Interviewer: What surface does the binder cover?

Designer: A mostly helical patch on a transcriptional regulator, near its N-terminus, where hydrophobic side chains lie among charged ones. The binder is an antibody Fv with a heavy chain (HC) and a light chain (LC). Every structure and binding effect here is computed rather than measured.

Interviewer: Here are the sequences, numbered sequentially along each chain.

Target: MEKEEGFILSNKFRKAVFLEVAAGGKYVNEIAKKHHLFPKMVENAVADLKENGIIKDDGGLELTDTGKKIFTKLKGSDII

Starting design: VH: QVQLQESGPGLVAPSQSLSITCTVSGFSLTSYAVNWVRQPPGKGLEWLGMIHQDGDTAYNSALKSRLSISKDNSKSQVFLKMNSLHTDDTARYYCARIIDNGLDYWGQGTTVTVSS VL: DIVLTQSPASLSASVGETVTITCRASGNTFILLAWYQQKQGKSPQLLVYYASRLADGVPSRFSGSGSGTQYSLKINSLQPDDFGSYYCQHGSYKSSTFGGGTKLEIK

Here is the predicted structure of the unmutated complex.
């Protein structure tokens, strides 16, 4: 899990997408618009987080079980 | 082929400002963040700051009040400015591209000497 | 802010030996730890990132390891070309720092 935590924290866009999905964000275009981010960077971050088993897309973006554990740990440590 | 090249003033007087340009080729500044690192003669590496793909910046907390990083994506140039120079700002200044958490391509560096 | 402490500050070793350089962090780095080689008069070169991933073109006799606050770079079968200085680095999306360096001299 430390590997996944570092993967999120190493990239501004992966961190932003992770936090927004954790807060209930479902769609790339809405996340990009809300945070004034380049849609391509958001798309790349979503793909990275999906490939690494942190988020999934099942009728909209959501955390996997691994993603939920990471969120709880990082939030409990005041890192995010 | 990925390349970075620093260009700076060489010699600068104390209390003046330093401006260094990093010109990049082989990649887009909208796809990769760029970092600035310096090395005083005979000493170790010191991170100065970075500029993200979207132009957002982060700085070494000890130097933040004197640093400004900006870029021009269309010219493939990243700029470092440091105000209120001291003689201990004498160093070789590098720009480098980041891949995840590693700086995979570095420029040759440019030496800046701060002397009266 | 994270502080990185490298040890040793310098060492000497013979061609063919195995050496280990360590990097200790003042807090958890989440494996966001890289290693660089710098030969005198040259720019640093990336060896390892994510604590253990070799950069492209780096010989397999280099290896990185560690987690949390303790990390190591190991060089097997030391070659004359390995002479130089080595730096660890921690970096996240918002900050970075380098260790103090280790000078490796060939006997």
């Amino acid at each position: 899990m430390e590997k996944e935590e570092g993967f999120i924290l190493s990239n501004k866009f992966r961190k932003a997408v992770f936090l927004e999905v954790a807060a209930g964000g479902k769609y790339v275009n809405e996340i990009a618009k809300k945070h004034h981010l380049f849609p391509k960077m958001v798309e790349n971050a979503v793909a990275d987080l999906k490939e690494n088993g942190i988020i999934k897309d099942d009728g909209g973006l959501e955390l996997t079980d691994t993603g939920k554990k990471i969120f709880t740990k990082l939030k409990g440590s005041d890192i995010i | 082929q990925v390349q970075l090249q620093e260009s700076g003033p060489g010699l600068v007087a104390p209390s003046q400002s330093l401006s260094i340009t990093c010109t990049v080729s082989g990649f887009s500044l909208t796809s990769y963040a760029v970092n600035w690192v310096r090395q005083p003669p005979g000493k170790g590496l010191e991170w100065l700051g970075m500029i993200h793909q979207d132009g957002d910046t982060a700085y070494n907390s000890a130097l933040k009040s004197r640093l400004s990083i900006s870029k021009d994506n269309s010219k493939s140039q990243v700029f470092l400015k440091m105000n209120s120079l001291h003689t201990d700002d004498t160093a070789r200044y590098y720009c480098a591209r980041i891949i995840d958490n590693g700086l995979d391509y570095w420029g040759q560096g440019t030496t800046v000497t701060v002397s009266s | 802010d994270i502080v990185l402490t490298q040890s040793p500050a310098s060492l000497s070793a013979s061609v063919g030996e195995t050496v280990t350089i360590t990097c200790r962090a003042s807090g958890n780095t989440f494996i966001l730890l890289a290693w660089y080689q710098q030969k005198q008069g040259k720019s640093p070169q990336l060896l390892v990132y994510y604590a253990s991933r070799l950069a492209d073109g780096v010989p397999s006799r280099f290896s990185g390891s560690g987690s949390g606050t303790q990390y190591s770079l190991k060089i097997n079968s030391l070659q004359p070309d390995d002479f130089g200085s080595y730096y660890c680095q921690h970096g996240s999306y918002k900050s970075s720092t380098f260790g103090g360096g280790t000078k490796l001299e060939i006997k």

The first trial is HC D100F/LC F30L. What happens?

Designer: HC D100 forms a salt bridge with target R14, and LC F30 rests against target E2, E5, L9, L74 and I79. The pair is predicted to destabilize the complex severely, and no reliable pose emerges. Losing the charge pair, the ring or both could be responsible.

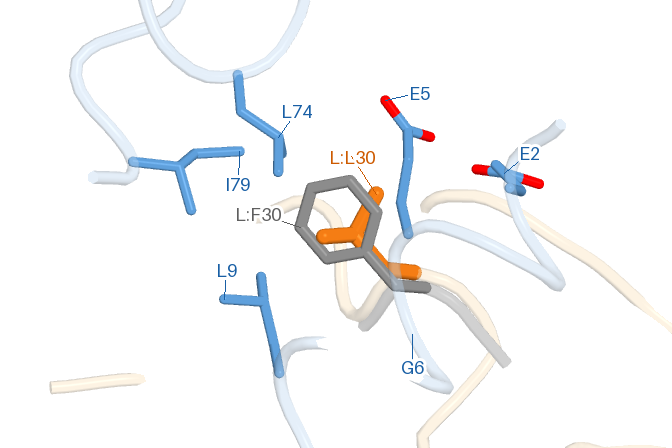
LC F30L near target E2, E5, L9, L74 and I79, with the old side chain gray, the new one orange and target residues blue. The close-ups each come from a single predicted structure, whose polar contacts are dashed; the text counts only contacts that most of the models share.

Interviewer: What about HC Q53M/LC F30R?

Designer: HC Q53 touches target F13 and M41, and LC F30 has the contacts just described. Predicted binding is weaker. The methionine keeps only F13. The arginine forms a salt bridge with target E5 but leaves L9 and L74, so a charge pair may be poor compensation for hydrophobic contact.

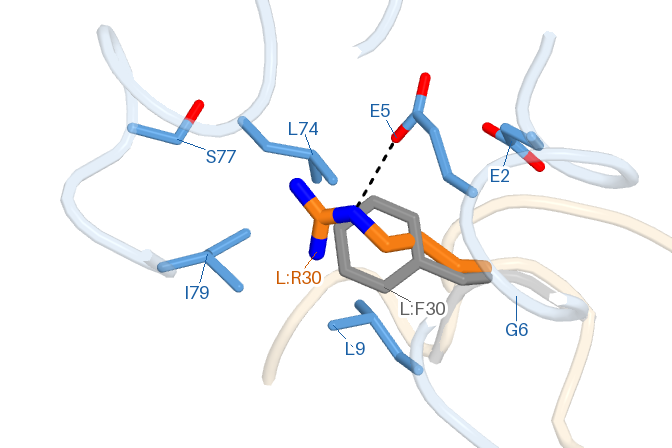
LC F30R among target E2, E5, L9, L74 and I79.

Interviewer: And HC H52F/LC F30R?

Designer: HC H52 lies against target K12, while LC F30 again starts on the patch around target L9. This also underperforms in silico. The phenylalanine still touches K12, and the arginine again abandons L9 and L74. The shared edit is the likelier cause, though it is never tested alone.

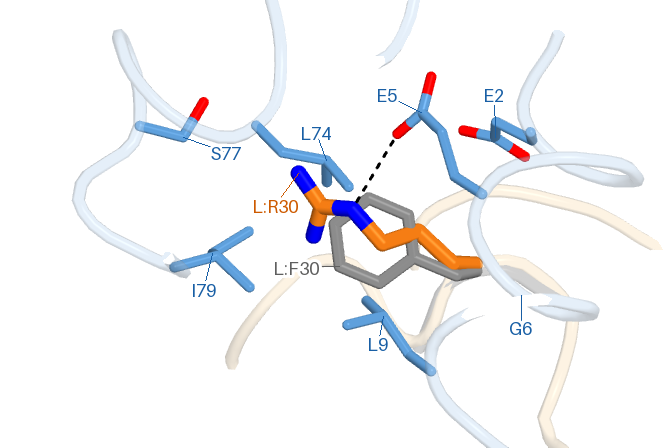
LC F30R with target E5, L9, L74 and I79 nearby.

Interviewer: How does LC N28H/Y50Q fare?

Designer: LC N28 grazes target E2, and LC Y50 contacts target F7 and hydrogen-bonds to S10. The combination is predicted to be neutral, so the starting design remains the incumbent. The histidine gains a hydrogen bond to E2, while the glutamine makes no lasting contact. The effects may cancel, or both may be small.

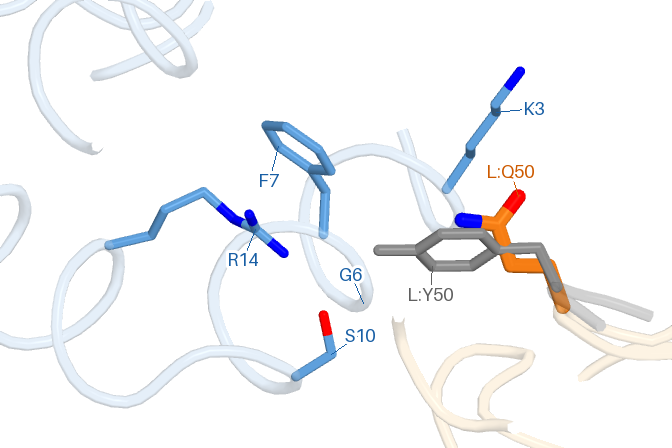
LC Y50Q beside target K3, F7, S10 and R14.

Interviewer: Next is HC I98R/LC I31V.

Designer: HC I98 has no consistent target contact, and LC I31 touches target E2 and K3. Predicted affinity is higher, and this becomes the incumbent. The arginine hydrogen-bonds to the backbone of target S10, while the valine keeps E2. A long donor reaching a backbone carbonyl is a plausible explanation, but the edits aren't separated.

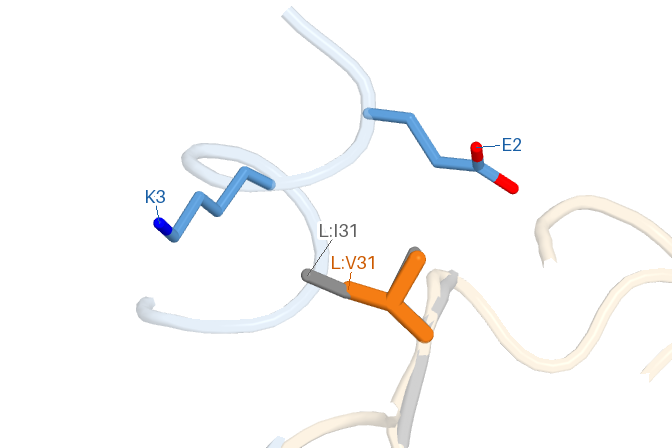
LC I31V next to target E2 and K3.

Interviewer: What does HC S31D/LC Y50N do?

Designer: HC S31 brushes target M41. In this incumbent, LC Y50 lies against target K3 and F7 and hydrogen-bonds to their backbone. Predicted binding is about the same, and neither edit is kept. Neither new residue engages the target steadily, which suggests the tyrosine contributes less than its contacts imply.

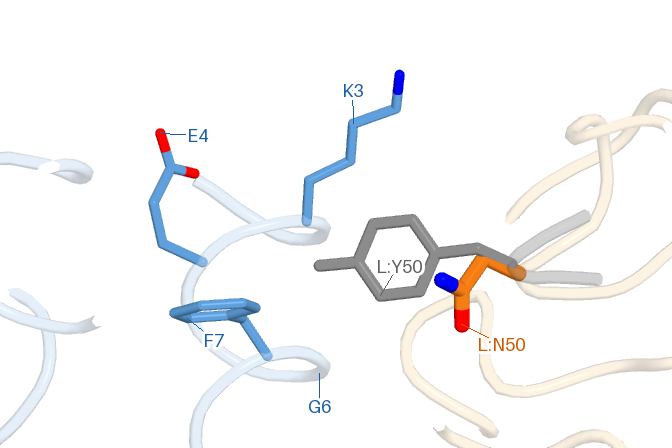
LC Y50N near target K3, E4, G6 and F7.

Interviewer: And LC F30Y/S92N?

Designer: LC F30 still covers target E2, E5, L9, L74 and I79, and LC S92 only skims L9 and S10. The pair is predicted to stabilize the complex, and both edits carry forward. The tyrosine keeps E5, L9 and L74, the asparagine stays in light contact, and LC Y93 gains a hydrogen bond to the backbone of target I79. Keeping a ring on the leucines while adding that bond may explain the gain.

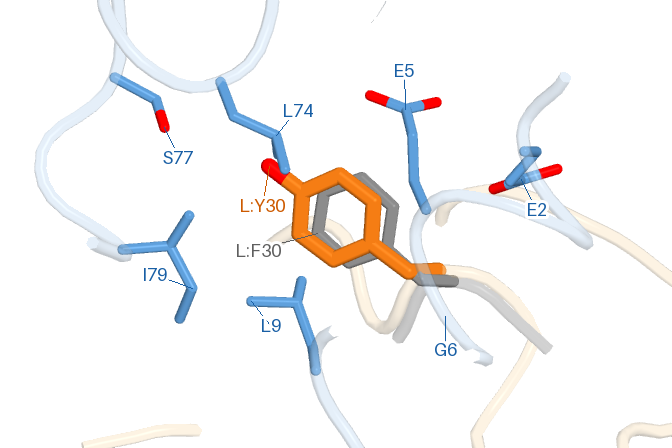
LC F30Y amid target E2, E5, L9, L74 and I79.

Interviewer: What comes of HC D54N/LC Y93S?

Designer: HC D54 makes a salt bridge with target K12 and touches F13. LC Y93 lies against target L9, K12 and K15 and hydrogen-bonds to the backbone of L9 and I79. Predicted affinity is far lower, with no trustworthy pose. A charge and a large ring vanish together, both beside K12, which may leave that region unanchored.

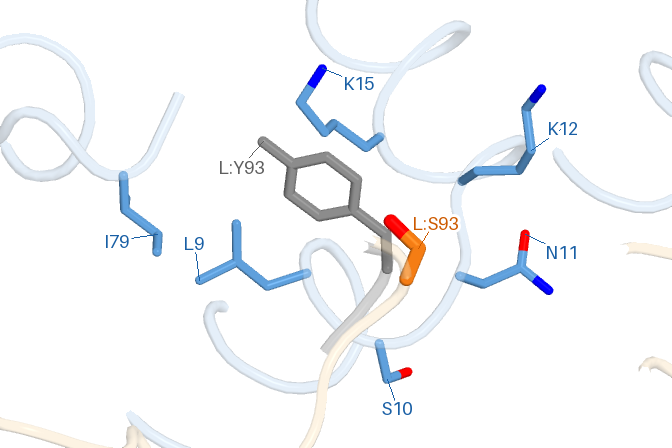
LC Y93S, overlaid on the earlier design's pose, with target L9, K12, K15 and I79.

Interviewer: And HC D54S/LC Y93L?

Designer: These replace the same partner of target K12 and the same ring on L9. The result is predicted to be strongly deleterious, again without a dependable pose. Leucine's hydrophobicity doesn't rescue it, though the missing aspartate could mask any benefit.

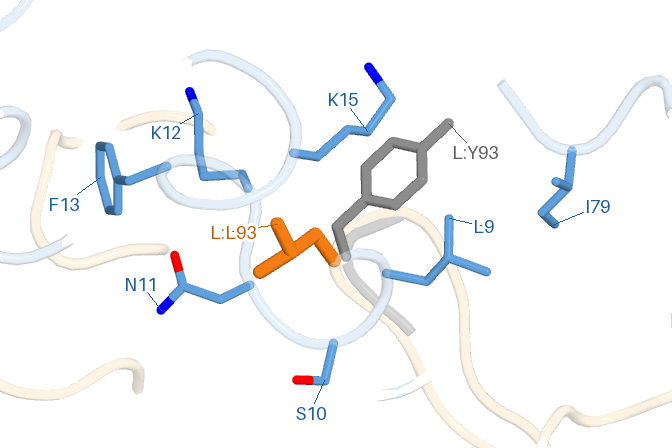
LC Y93L, superimposed on the earlier design's pose, near target L9, K12, F13 and K15.

Interviewer: What about LC Y50I/R53S?

Designer: LC Y50 contacts target K3 and F7, and LC R53 puts a positive charge near K3. Predicted affinity is essentially unchanged, so the incumbent stays. Neither replacement holds a target contact. Relieving repulsion might offset losing the ring, or this edge may simply matter little.

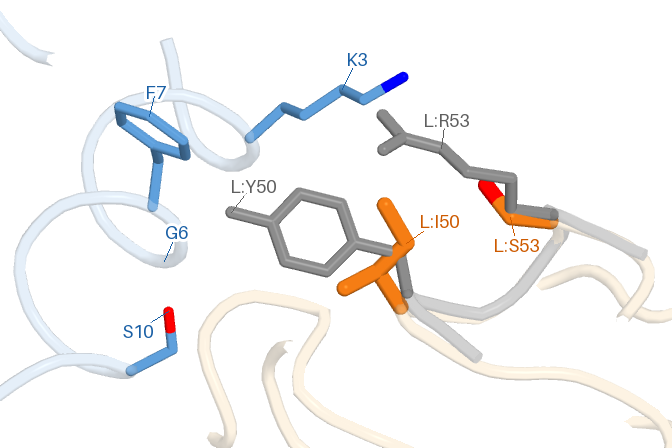
LC Y50I/R53S alongside target K3, G6, F7 and S10.

Interviewer: How does HC H52W/A58Y do?

Designer: HC H52 touches only target K12, and HC A58 makes no steady contact. The variant outperforms the incumbent in silico and replaces it. The tryptophan spreads across target N11, K12 and F13, and HC D54 now also reaches target L37 and M41. The tyrosine has no persistent target contact, so the broader ring at HC position 52 is the likelier contributor.

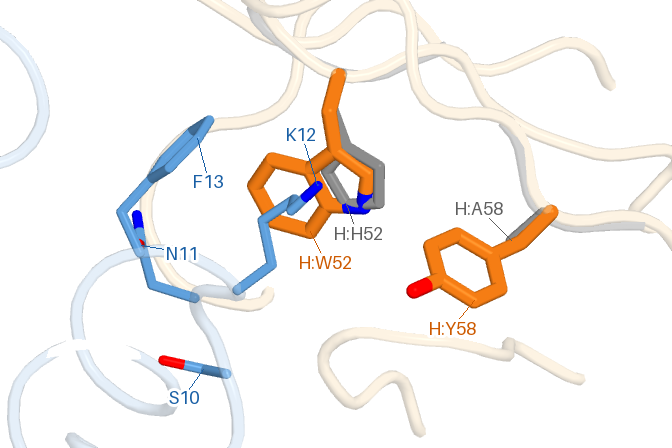
HC H52W/A58Y with target S10, N11, K12 and F13.

Interviewer: Then HC W52M/LC Y50P?

Designer: HC W52 spans target N11 to F13, while LC Y50 contacts target F7 and S10. Predicted binding is much weaker. The methionine scarcely reaches K12, the proline has no stable contact, and HC R98 loses its bond to S10. Earlier replacements of LC Y50 were tolerated, which points toward the lost tryptophan, but proline could also distort its loop.

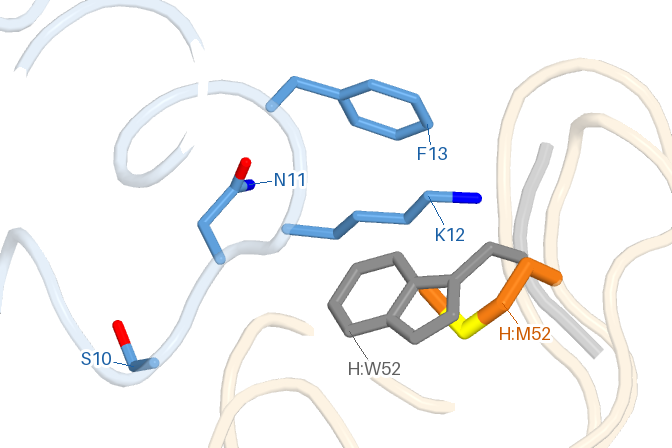
HC W52M beside target S10, N11, K12 and F13.

Interviewer: And LC Y50M/Y93R?

Designer: LC Y50 touches target F7 and S10, and LC Y93 bridges target L9, K12, K15 and I79. The variant underperforms badly in silico. The methionine retains F7. The arginine keeps the backbone bond to L9 but loses its packing there and the bond to I79, and it brings positive charge near K15. Lost packing and repulsion probably both count.

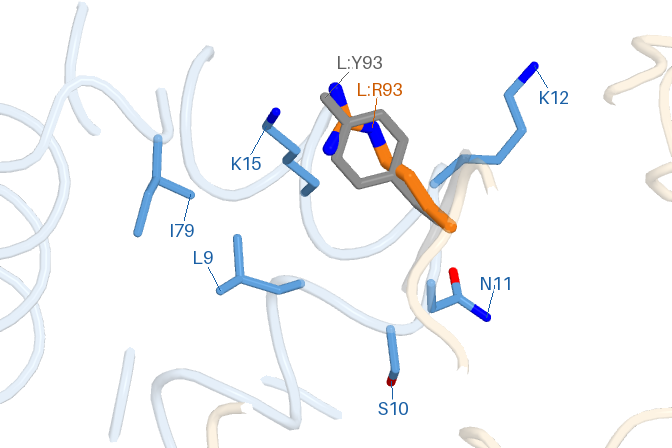
LC Y93R among target L9, K12, K15 and I79.

Interviewer: What happens with LC N28V/Y93W?

Designer: LC N28 is marginally in contact with target E2, and LC Y93 sits as before between target L9 and K15. These edits are predicted to be neutral and aren't kept. The valine remains peripheral, and the tryptophan reproduces the tyrosine's contacts, including the bond to target I79. A large aromatic with a hydrogen-bond donor seems to suit this position.

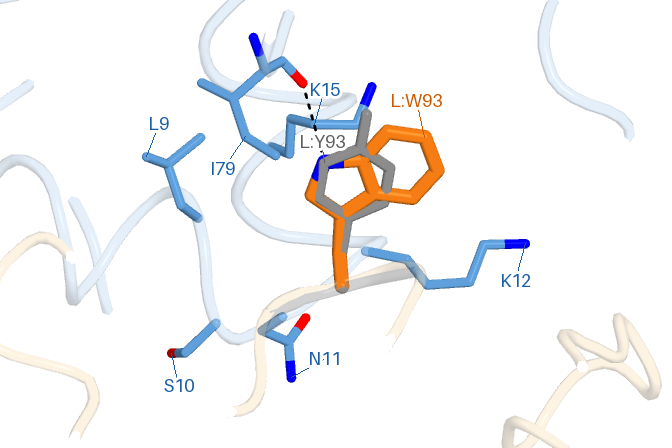
LC Y93W among target L9, K12, K15 and I79.

Interviewer: What about HC W52H/LC V31I?

Designer: Both restore starting residues. HC W52 covers target N11 to F13, and LC V31 touches target E2 and K3. Predicted affinity is lower. The isoleucine makes the same contacts as the valine, but the histidine keeps only K12. Despite new contacts elsewhere, with target R14 and F38, the smaller ring probably costs more than is gained.

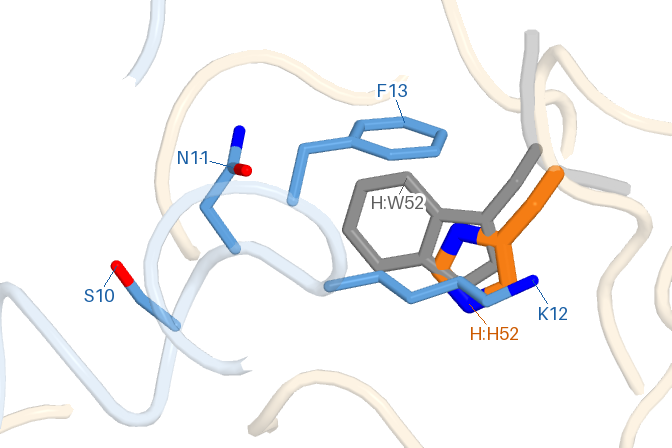
HC W52H next to target S10, N11, K12 and F13.

Interviewer: And HC R98T/LC K94V?

Designer: HC R98 donates a hydrogen bond to the backbone of target S10, and LC K94 just brushes target I79. The pair is predicted to be deleterious. Neither replacement holds on to the target, HC W52 loses target F13, and LC Y93 loses its bond to I79. Threonine is presumably too short to reach S10, which fits the earlier gain with arginine.

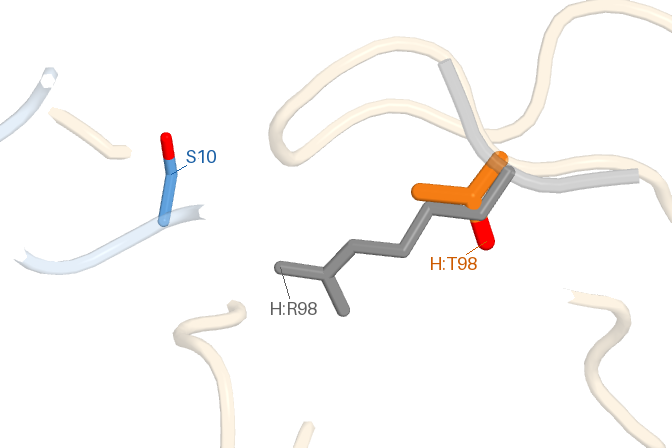
HC R98T near target S10.

Interviewer: How about HC D54I/LC Y93E?

Designer: HC D54 pairs with target K12 and touches F13, L37 and M41, while LC Y93 contacts target L9, K12, K15 and I79. The edits are predicted to destabilize the complex greatly. The isoleucine preserves the packing but cannot form the salt bridge. The glutamate pairs with K15, yet loses the packing on L9 and the bond to I79. A complementary charge apparently cannot make up for those losses.

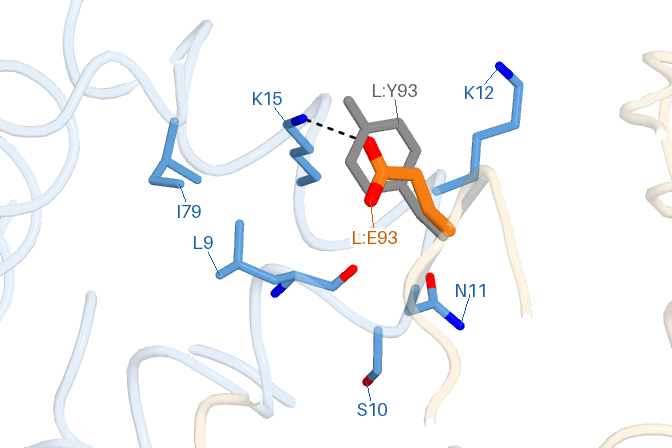
LC Y93E with target L9, K12, K15 and I79.

Interviewer: Which design is best overall?

Designer: The one carrying HC H52W/A58Y/I98R and LC F30Y/I31V/S92N. Its predicted binding is far stronger than the starting design's, and its interface is modelled with confidence.

Final design: VH: QVQLQESGPGLVAPSQSLSITCTVSGFSLTSYAVNWVRQPPGKGLEWLGMIWQDGDTYYNSALKSRLSISKDNSKSQVFLKMNSLHTDDTARYYCARRIDNGLDYWGQGTTVTVSS VL: DIVLTQSPASLSASVGETVTITCRASGNTYVLLAWYQQKQGKSPQLLVYYASRLADGVPSRFSGSGSGTQYSLKINSLQPDDFGSYYCQHGNYKSSTFGGGTKLEIK

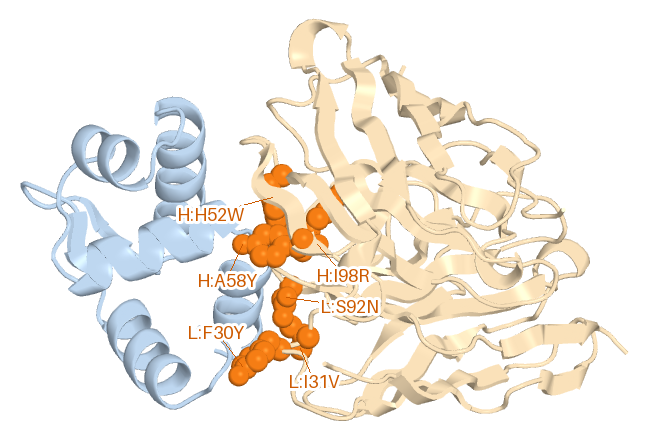
The whole final complex, with the target pale blue, the binder pale orange and side chains that differ from the start as orange spheres.

Interviewer: What does this target want from a binder?

Designer: The predictions favor aromatic rings along its N-terminal stretch: tyrosine at LC 30 against target L9 and L74, tyrosine or tryptophan at LC 93 between target L9 and K15, and tryptophan at HC 52 over target N11 to F13. They also favor arginine at HC 98 reaching the backbone of target S10, and keeping HC D54 and D100 paired with target K12 and R14. LC L32 on target L9 and HC D56 on target K12 complete the core but are untested. LC positions 28 and 50 look more tolerant, although proline at 50 is suspect.

Since all edits come in pairs, each assignment is an inference. The predictions argue against shrinking those favored rings, stripping the acidic partners from the target's basic residues, or trading aromatic packing on target L9 for a new salt bridge.